The target was 5-formyltetrahydrofolate cyclo-ligase from Trueperella pyogenes, an enzyme of folate metabolism. Its site combined a glycine-rich loop, a proline-containing loop and the face of a helix, with several arginines around them. The binder was a 94-residue minibinder.

Target sequence: MSISSLSIPDLVDAEVEEAKQLLRAAVREHRKQRSKRKIAELADVWVPTVMDFLGDATLVACYVSTKLEPPTYGVLQALHDAGKRVLLPKLGPGLSRAWGLFEPGTELVEMAPGRPPEPAGDSYENTILSDVEAMIIPALAISREGARLGQGGGWYDRALKQVNPDAPVGAMIYPEEFLEVRIPQDEMDVSVPYAILPTAIMPTDIAKKSHPQLS

Starting binder sequence: MSEEERFADDFWRRFNALDDERQLRAFAVVDDLIDFNPDLDEDTIRARAAESDADPDVVLGGYRLHMDAEPFRPFRRRYRRLRRAYRRRYRRLR

Predicted complex (target, then binder):
């Protein structure tokens, strides 16, 4: 069965948090329709696109995808094979937000049921992100203006405030999740410069203001 | 009263019975599960809460109120206000 197109709910009178939740529900439900086989095909297609985005960067941040997220396992393998050093989310003390370094020889370990595996070894606080040369993040959707819709737990909104300001940041999303409609934001939300679709790197208005030639 | 209303009322009763420390701990677990485990069953959610010494029923309720949004819409706004206040406090403490 082909997957239906993503239907955007009516947001006209919704306040910021309600609008975000309506969009989240729509995107999550749409993602459930995508088959495991299709996700695996797209995982392979994303690899050259993400590697092109990262370019010559040697220390990068990325994520370990969950079942329905844009899959990173091919990307992570390619980064590892290229000898890149990869920061991945890691559970810190007291559920604090931490990072682990994934590099050749590092084991990825499942630390809790259902949680994506994380690098064995030391934990680093968000301040390590000031050293990254590029960053790949998850999102449910990205708007043309660069607004990011996340799951709602706040991990990446906090992390993005600490990232090296010269490092390009790209969110991996499925093609239909690059939205023409505005995604409402509050003060804590952080906008992003790039959406990384399986076959295209899409600059948002944030990136276009910094690099006018991308318009 | 609908099944969704009974669930939401039960969540608020359980949540309000917790002291501040336990409320904050429950929210911290819900936030982590939301970001890293968006497709968990109830048994796994309860086990993860217990592992973190958080109330399993409150964590489950918070996760469902966030993730299963549409039937619980009238109750989500209050939940999100509490979560925003919690996240501001938690960030300042960490």
């Amino acid at each position: 069965m082909s997957i239906s197109s993503l239907s955007i709910p009516d947001l006209v009178d919704a306040e910021v948090e309600e609008a975000k939740q309506l969009l989240r529900a729509a995107v999550r439900e749409h993602r459930k329709q995508r088959s495991k086989r299709k996700i695996a095909e797209l995982a392979d297609v994303w690899v050259p696109t993400v590697m092109d985005f990262l370019g010559d960067a040697t220390l990068v941040a990325c994520y370990v995808s969950t079942k329905l997220e844009p899959p990173t396992y091919g990307v992570l393998q390619a980064l590892h094979d290229a000898g890149k050093r990869v920061l991945l989310p890691k559970l810190g003390p007291g559920l604090s937000r931490a990072w682990g370094l994934f590099e050749p020889g590092t084991e990825l370990v499942e630390m809790a049921p259902g949680r994506p595996p994380e690098p064995a070894g030391d934990s680093y606080e968000n301040t390590i992100l000031s050293d990254v040369e590029a960053m790949i993040i998850p999102a449910l959707a990205i708007s043309r203006e660069g607004a990011r819709l996340g799951q709602g737990g706040g991990w990446y909104d906090r992390a993005l405030k600490q990232v090296n300001p010269d490092a390009p940041v790209g969110a991996m999303i499925y093609p239909e999740e690059f939205l023409e409609v505005r995604i409402p934001q509050d003060e804590m939300d952080v906008s992003v410069p790039y959406a990384i679709l399986p076959t295209a790197i899409m600059p948002t208005d944030i990136a276009k203001k910094s690099h006018p030639q991308l318009s | 009263m609908s099944e969704e209303e009974r669930f939401a009322d039960d969540f608020w009763r359980r949540f309000n019975a917790l002291d501040d420390e336990r409320q904050l701990r429950a929210f911290a677990v819900v936030d982590d599960l939301i970001d890293f485990n968006p497709d968990l069953d109830e048994d796994t959610i309860r086990a993860r809460a217990a592992e973190s010494d958080a109330d399993p029923d409150v964590v489950l309720g918070g996760y469902r109120l966030h993730m299963d949004a549409e039937p619980f819409r009238p109750f989500r706004r209050r939940y999100r206000r509490l979560r925003r206040a919690y996240r501001r406090r938690y960030r300042r403490l960490r």

In the starting model, binder helix 2 lay against the target's Q151–W155 stretch and R115. Helix 3 met target A112 and P113, helix 4 reached target Q21 and R28, and helix 5 ran from target E17 and E18 toward R158 and M188. All structures and changes in binding described here were computed, and none was measured in the lab.

Each variant carried one or two replacements in the binder and was compared with the template, meaning the best design up to that point.

## Variant 1: R48K and R87S

Under R48K and R87S, the interface was predicted to become weaker. In helix 3, R48 had packed against target A112, whereas the lysine leaned on target L91 and still left a positive charge near target R115. In helix 5, R87 had hydrogen-bonded to the backbone of target G152, and the short serine found no lasting partner.

The binder also shifted, losing the salt bridges from its D32 to target R115 and from its R73 to target E18. Either replacement could have been responsible, and the starting design remained the template.

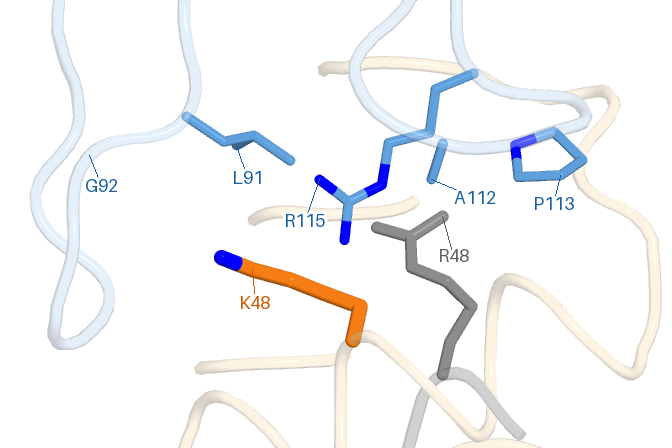
R48K near target L91, A112, P113 and R115, with the old side chain in gray, the new one in orange and target residues in blue. Dashes in these pictures mark polar contacts in a single prediction; the description keeps to bonds found in a majority of the models.

## Variant 2: I34V and D35R

Consider I34V with D35R, a pair that made predicted binding far worse. Both positions were in helix 2. I34 had packed along target Q151, G152 and G153, while D35 had hydrogen-bonded to the backbone of target G153, G154 and W155.

The variant could not be placed reliably on the target, so there were no new contacts to interpret. A long, positive arginine seemed a poor substitute for a carboxylate held against backbone groups, but the smaller valine may also have contributed. The pair was dropped.

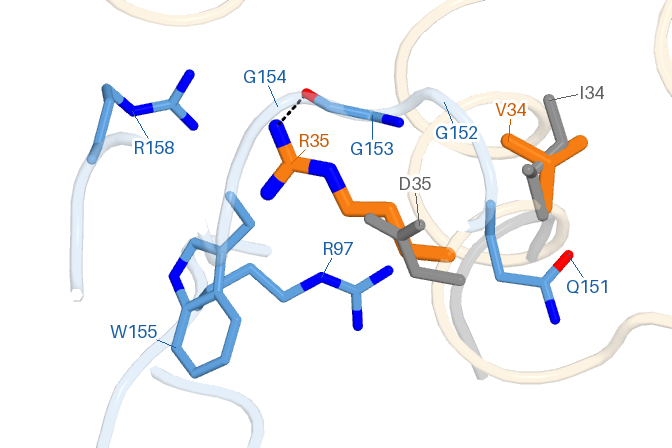
I34V and D35R beside the target's Q151–W155 stretch, R97 and R158.

## Variant 3: L40Y

Predicted affinity after L40Y was essentially unchanged. L40, in the loop after helix 2, had only grazed target G114, and the larger tyrosine settled against it. A glycine offers an aromatic ring little surface, which may be why the closer contact brought no clear benefit. The template kept its leucine.

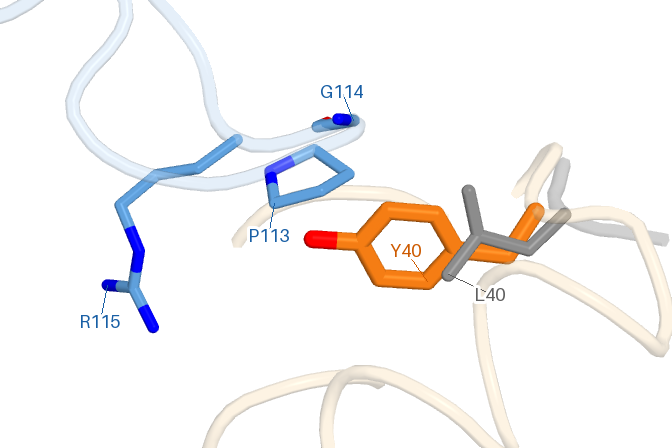
L40Y next to target P113, G114 and R115.

## Variant 4: D32G and R77Y

Set against the template, the variant with D32G and R77Y was predicted to bind more weakly. D32 in helix 2 had formed a salt bridge with target R115, whereas glycine merely brushed target R97 and W155. Position 77 in helix 5 had no consistent target contact as either arginine or tyrosine.

The missing charge pair was the likelier cause, perhaps together with glycine's tendency to loosen a helix, although the replacements were not tested separately. Neither was kept.

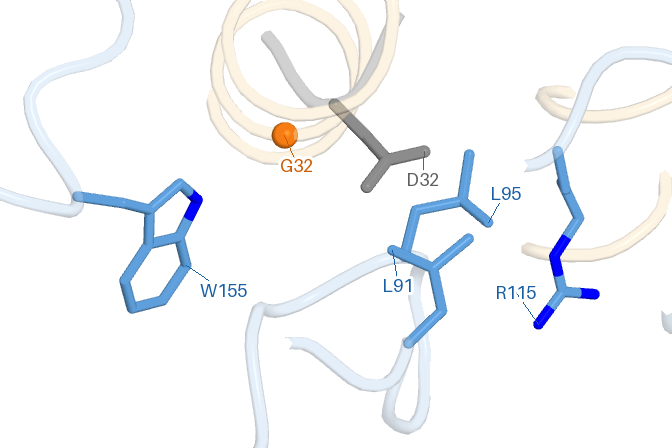
D32G among target L91, L95, R115 and W155.

## Variant 5: D35Y and F36I

There was reason to expect that D35Y with F36I weakened binding. Tyrosine at 35 gave up the aspartate's backbone hydrogen bonds and made only glancing contact with target R97 and Q151. Next to it, F36 had packed against target P89, R115 and W155. Isoleucine reached target R115 and P116, but not P89 or W155.

Binder D31 and I34 also lost packing on the glycine-rich loop. With polar and aromatic contacts altered together, the cost could not be divided between the replacements, and the template stayed as it was.

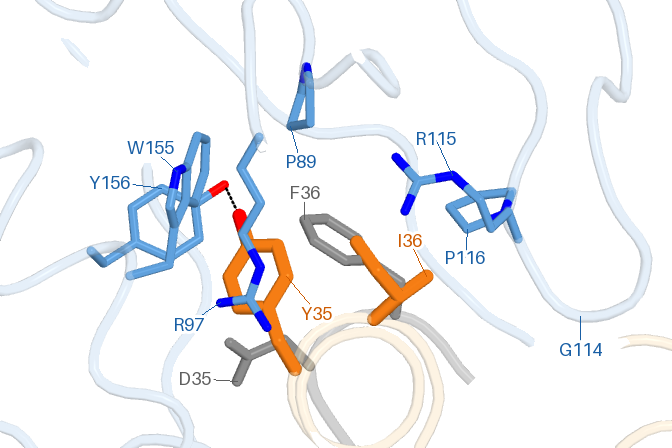
D35Y and F36I with target P89, R97, R115, P116 and W155.

## Variant 6: D35Y

Under D35Y alone, the modelled interface became weaker. The tyrosine packed against target R97 and W155, but the hydrogen bonds to the backbone of target G153–W155 were gone. Binder D31 and I34 again lost contacts with that loop, and binder N37 lost its hydrogen bond to target G114.

Consecutive backbone NH groups can cradle a small carboxylate, and a bulky ring probably could not use such a site. This replacement was enough to lower predicted binding without F36I, and it was discarded.

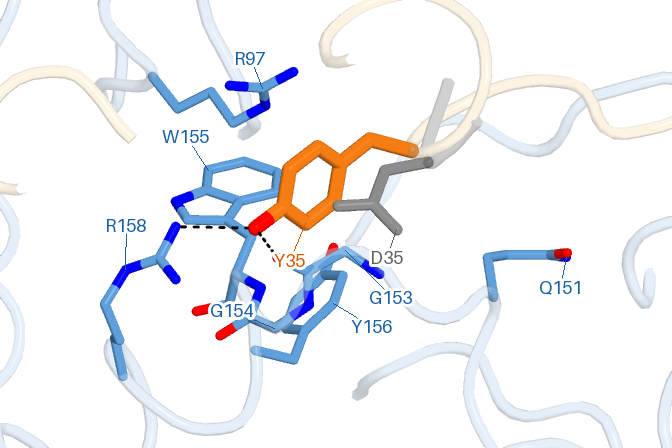
D35Y beside target R97, G153, G154 and W155.

## Variant 7: D39K

Consider D39K, which worsened predicted binding. D39, in the loop after helix 2, had no persistent target contact in the template, yet the lysine variant gave no dependable model of the complex. The contacts therefore did not explain the result. Target K67 lay nearby, so repulsion between the lysines was one possibility. The aspartate stayed.

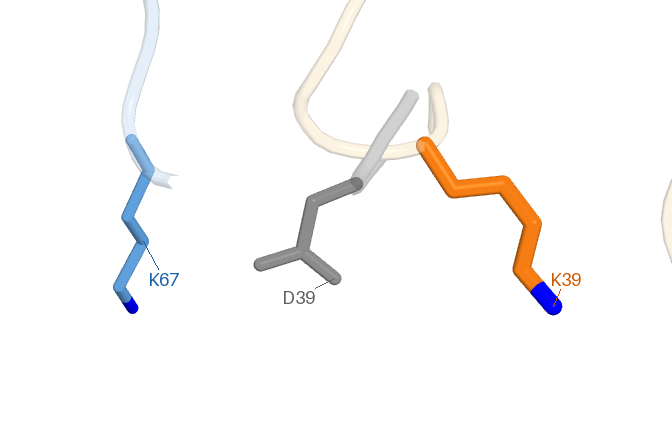
D39K and target K67.

## Variant 8: R91D

Predicted affinity after R91D was improved. R91, near the end of helix 5, had packed against target M188, whereas the aspartate formed a salt bridge with target R158. Elsewhere, binder F36 gained packing on target P116, P38 on target Q151, and A47 on target P113.

This end of the binder was rich in arginine, and its R87 already sat close to target R158. Reversing a charge here plausibly gave a positive part of the target a complementary partner. This variant became the template.

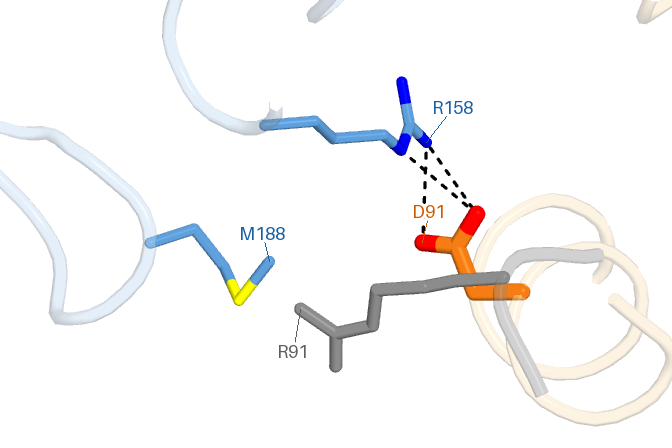
R91D with target R158 and M188.

## Variant 9: E51H

Compared with the new template, E51H was predicted to bind more tightly. E51 in helix 3 had simply rested against target P113. Histidine kept that contact, extended it to target A112 and hydrogen-bonded to the backbone of target M111.

An imidazole has a flat face for packing and nitrogens for hydrogen bonding, a combination that apparently suited this loop of small side chains and accessible backbone. E51H was carried forward alongside R91D.

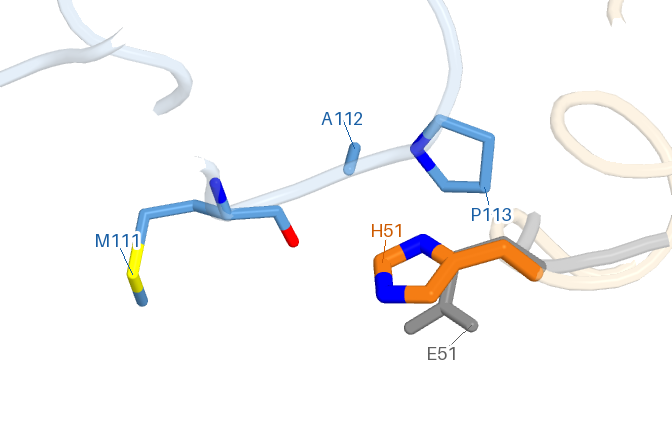
E51H against target M111, A112 and P113.

## Variant 10: D35L

There was reason to expect that D35L made binding weaker. Leucine packed against target W155 and Y156 but could not hydrogen-bond to the target's G153–W155 backbone, and binder D31 lost its contact with target G153.

Leucine is much closer to aspartate in size than tyrosine is, so bulk alone was an unlikely explanation for the results at this position. The missing carboxylate fitted all of them better. D35 was retained.

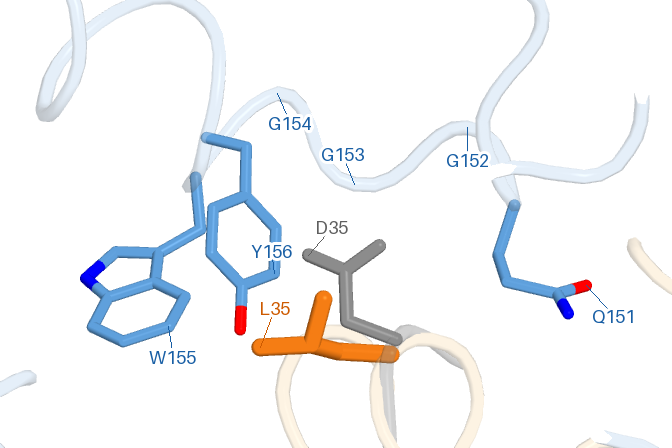
D35L beside target G153, G154, W155 and Y156.

## Variant 11: I34Y and S52D

Under I34Y and S52D, the interface was computed to be weaker. Tyrosine at 34 left the isoleucine's place along target Q151–G153 and instead packed against and hydrogen-bonded to target R28. Binder M67 lost its own packing on R28, and binder H66 lost its hydrogen bond to target Q151.

In helix 3, position 52 touched target L95 as either serine or aspartate. The tyrosine may have displaced useful helix 4 contacts, but a new charge beside a leucine could also have been costly. Neither replacement was adopted.

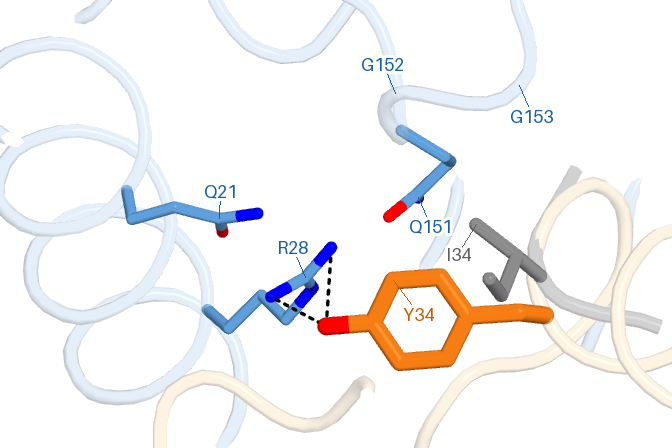
I34Y near target Q21, R28 and Q151–G153.

## Variant 12: R94Q

Consider R94Q, which left predicted binding about where it was. R94, the binder's last residue, had been close to the like charge of target R97. Glutamine removed that pairing and only skimmed target S96. A chain end can often move away from an unfavorable neighbor, so there may have been little repulsion to relieve. The template was unchanged.

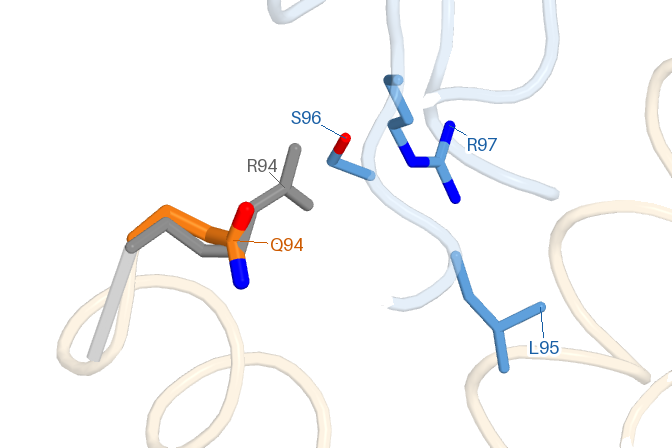
R94Q near target L95, S96 and R97.

## Variant 13: N37Q and T44F

Predicted affinity after N37Q and T44F was sharply reduced. Glutamine at loop position 37 preserved the asparagine's hydrogen bond to the backbone of target G114 and also packed against target T66. In helix 3, T44 had lightly touched target P113 and G114, while phenylalanine lay against target L91, L95 and R115.

The binder moved on the target. Its D32 traded target R115 for R158, and its F36 came away from target P89 and P116. The large ring may have pushed the binder out of position, although N37Q could not be excluded as a cause. Both were dropped.

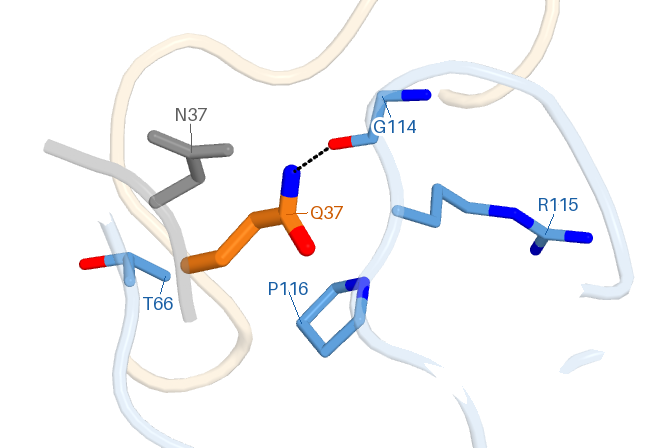
N37Q with target T66, G114, R115 and P116.

## Variant 14: H51M

Next to the template, H51M was predicted to bind more weakly. Methionine still packed against target A112, but lacked the histidine's contact with target P113 and its hydrogen bond to the backbone of target M111. Binder R48 and S52 also lost packing, on target P113 and L95 respectively.

Together with the earlier glutamate, this suggested that the position benefited from a ring that could both pack and hydrogen-bond. H51 stayed.

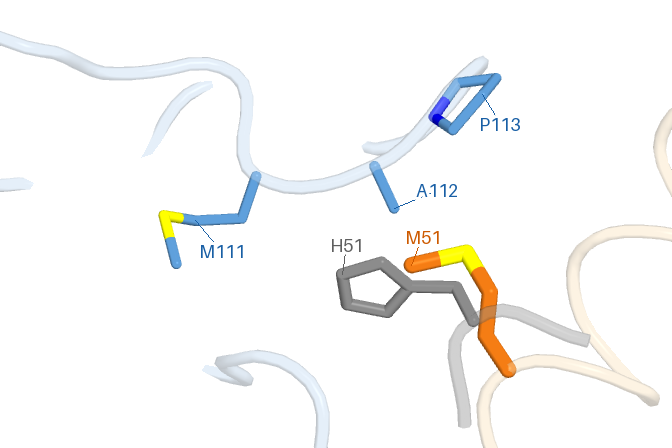
H51M against target M111, A112 and P113.

## Variant 15: R94A

There was reason to expect that R94A made binding neither stronger nor weaker. Alanine removed the positive charge near target R97 and made no regular contact of its own. As with glutamine, the terminal side chain seemed to matter little in this template, and the arginine remained.

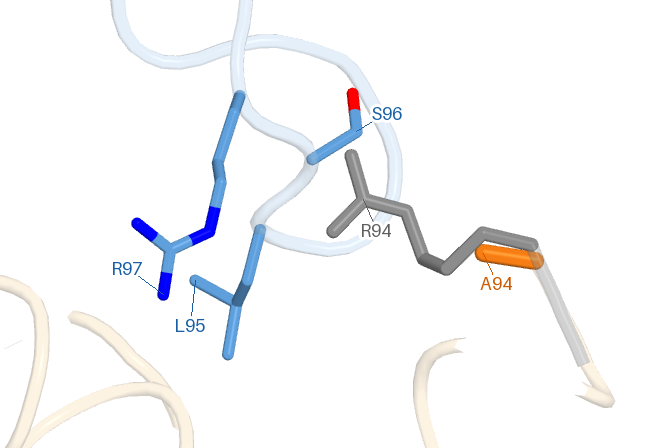
R94A near target L95, S96 and R97.

## Variant 16: R80K

Under R80K, the predicted strength of the interface stayed about the same. R80 in helix 5 had packed against target E17 and formed a salt bridge with target E18. Lysine kept the packing but not the bridge. It still presented a positive charge to this acidic patch, which may have been sufficient. The replacement was not carried forward.

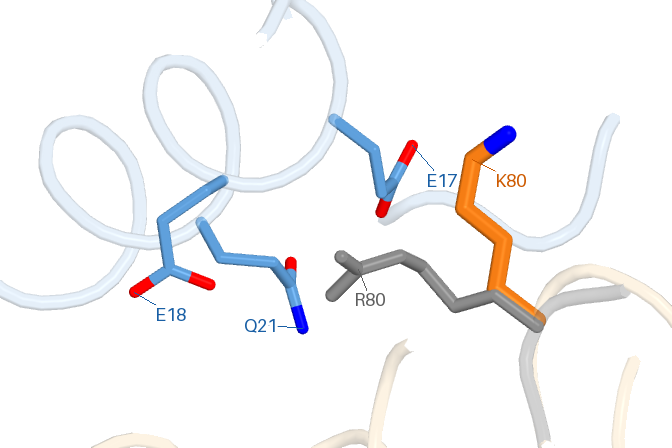
R80K facing target E17, E18 and Q21.

## Variant 17: R48Q

Consider R48Q, which lowered predicted binding. In this template R48 packed against target P113, despite lying close to positively charged target R115. Glutamine removed the like-charge pairing and packed on R115 instead. However, binder D32 switched its salt bridge from target R115 to R97, and binder A47 and S52 lost their packing on target P113 and L95.

The arginine may have helped seat helix 3 against the target's A112–P113 segment, a contact the earlier lysine had also lost. An apparently awkward charge was thus not necessarily worth removing, and R48 was kept.

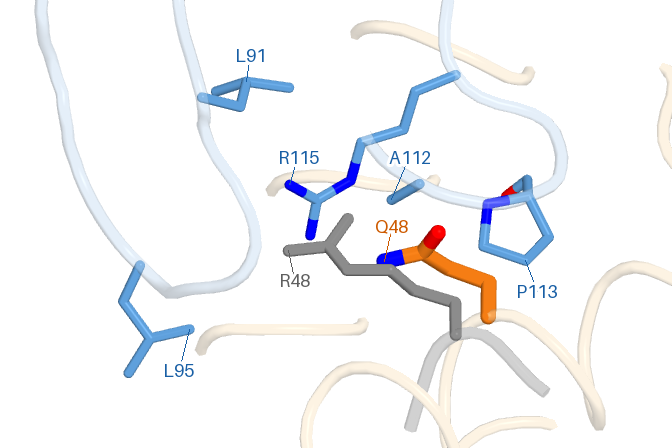
R48Q among target L91, L95, A112, P113 and R115.

## Variant 18: Q23K and H66F

Predicted affinity after Q23K and H66F was improved. Position 23 in helix 2 had no stable target contact before or after. In helix 4, H66 had hydrogen-bonded to the backbone of target Q151 and packed against target G152. Phenylalanine gave up that bond, kept the G152 contact and added packing on target Q21, while the hydrogen bond from its own backbone to Q21 persisted.

Farther away, binder D91 gained a salt bridge with target R97, and binder R94 packed against the same residue. A nonpolar ring fitting between Q21 and G152 was the more direct explanation, but no variant separated it from Q23K. Both replacements were kept.

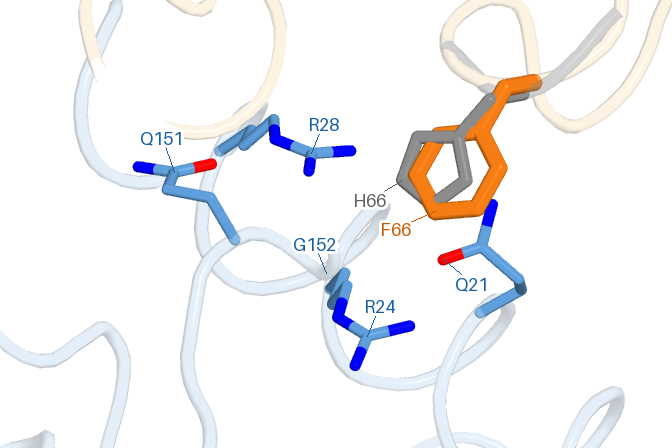
H66F with target Q21, R24, R28, Q151 and G152.

## The resulting design

The best design overall was variant 18, carrying Q23K, E51H, H66F and R91D. It was predicted to bind far better than the starting design, and its interface was modelled with confidence.

Final binder sequence: MSEEERFADDFWRRFNALDDERKLRAFAVVDDLIDFNPDLDEDTIRARAAHSDADPDVVLGGYRLFMDAEPFRPFRRRYRRLRRAYRRRYDRLR

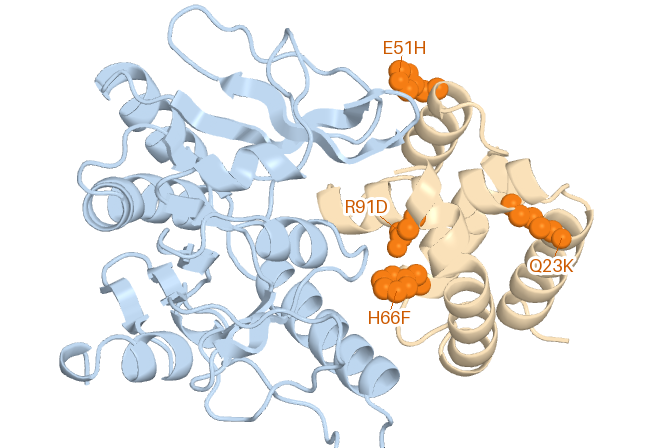
The whole final complex, with the target in pale blue, the binder in pale orange and the side chains that differ from the start as orange spheres.

## What the target wanted from a binder

The predictions favored a core built on binder helix 2. The clearest preference was for aspartate at 35, hydrogen-bonded to the backbone of target G153–W155. Around it, I34 lay along target Q151 and G152, F36 packed against target P89, R115, P116 and W155, and D32 paired with target R115. These neighbors were only changed in pairs, so their individual importance was less certain.

Against the target's M111–P113 segment, the models preferred histidine at 51 and arginine at 48. Phenylalanine at 66 suited target Q21 and G152, with the caveat that it arrived together with K23. Charge preferences were local. Aspartate was favored at 91, near target R158 and R97, and at 39, which paired with target K67 in the final model. Binder arginines 73, 76, 77 and 80 faced the acidic patch around target E15 and E18. Positions 40 and 94 tolerated the replacements tried, as did 80 with lysine.

The predictions argued against trading the carboxylate at 35 for hydrophobic packing, making position 39 positive, or removing R48 merely to relieve a like charge. More tentatively, they disfavored large aromatics at 34 and 44, whose new contacts came with the loss of established ones.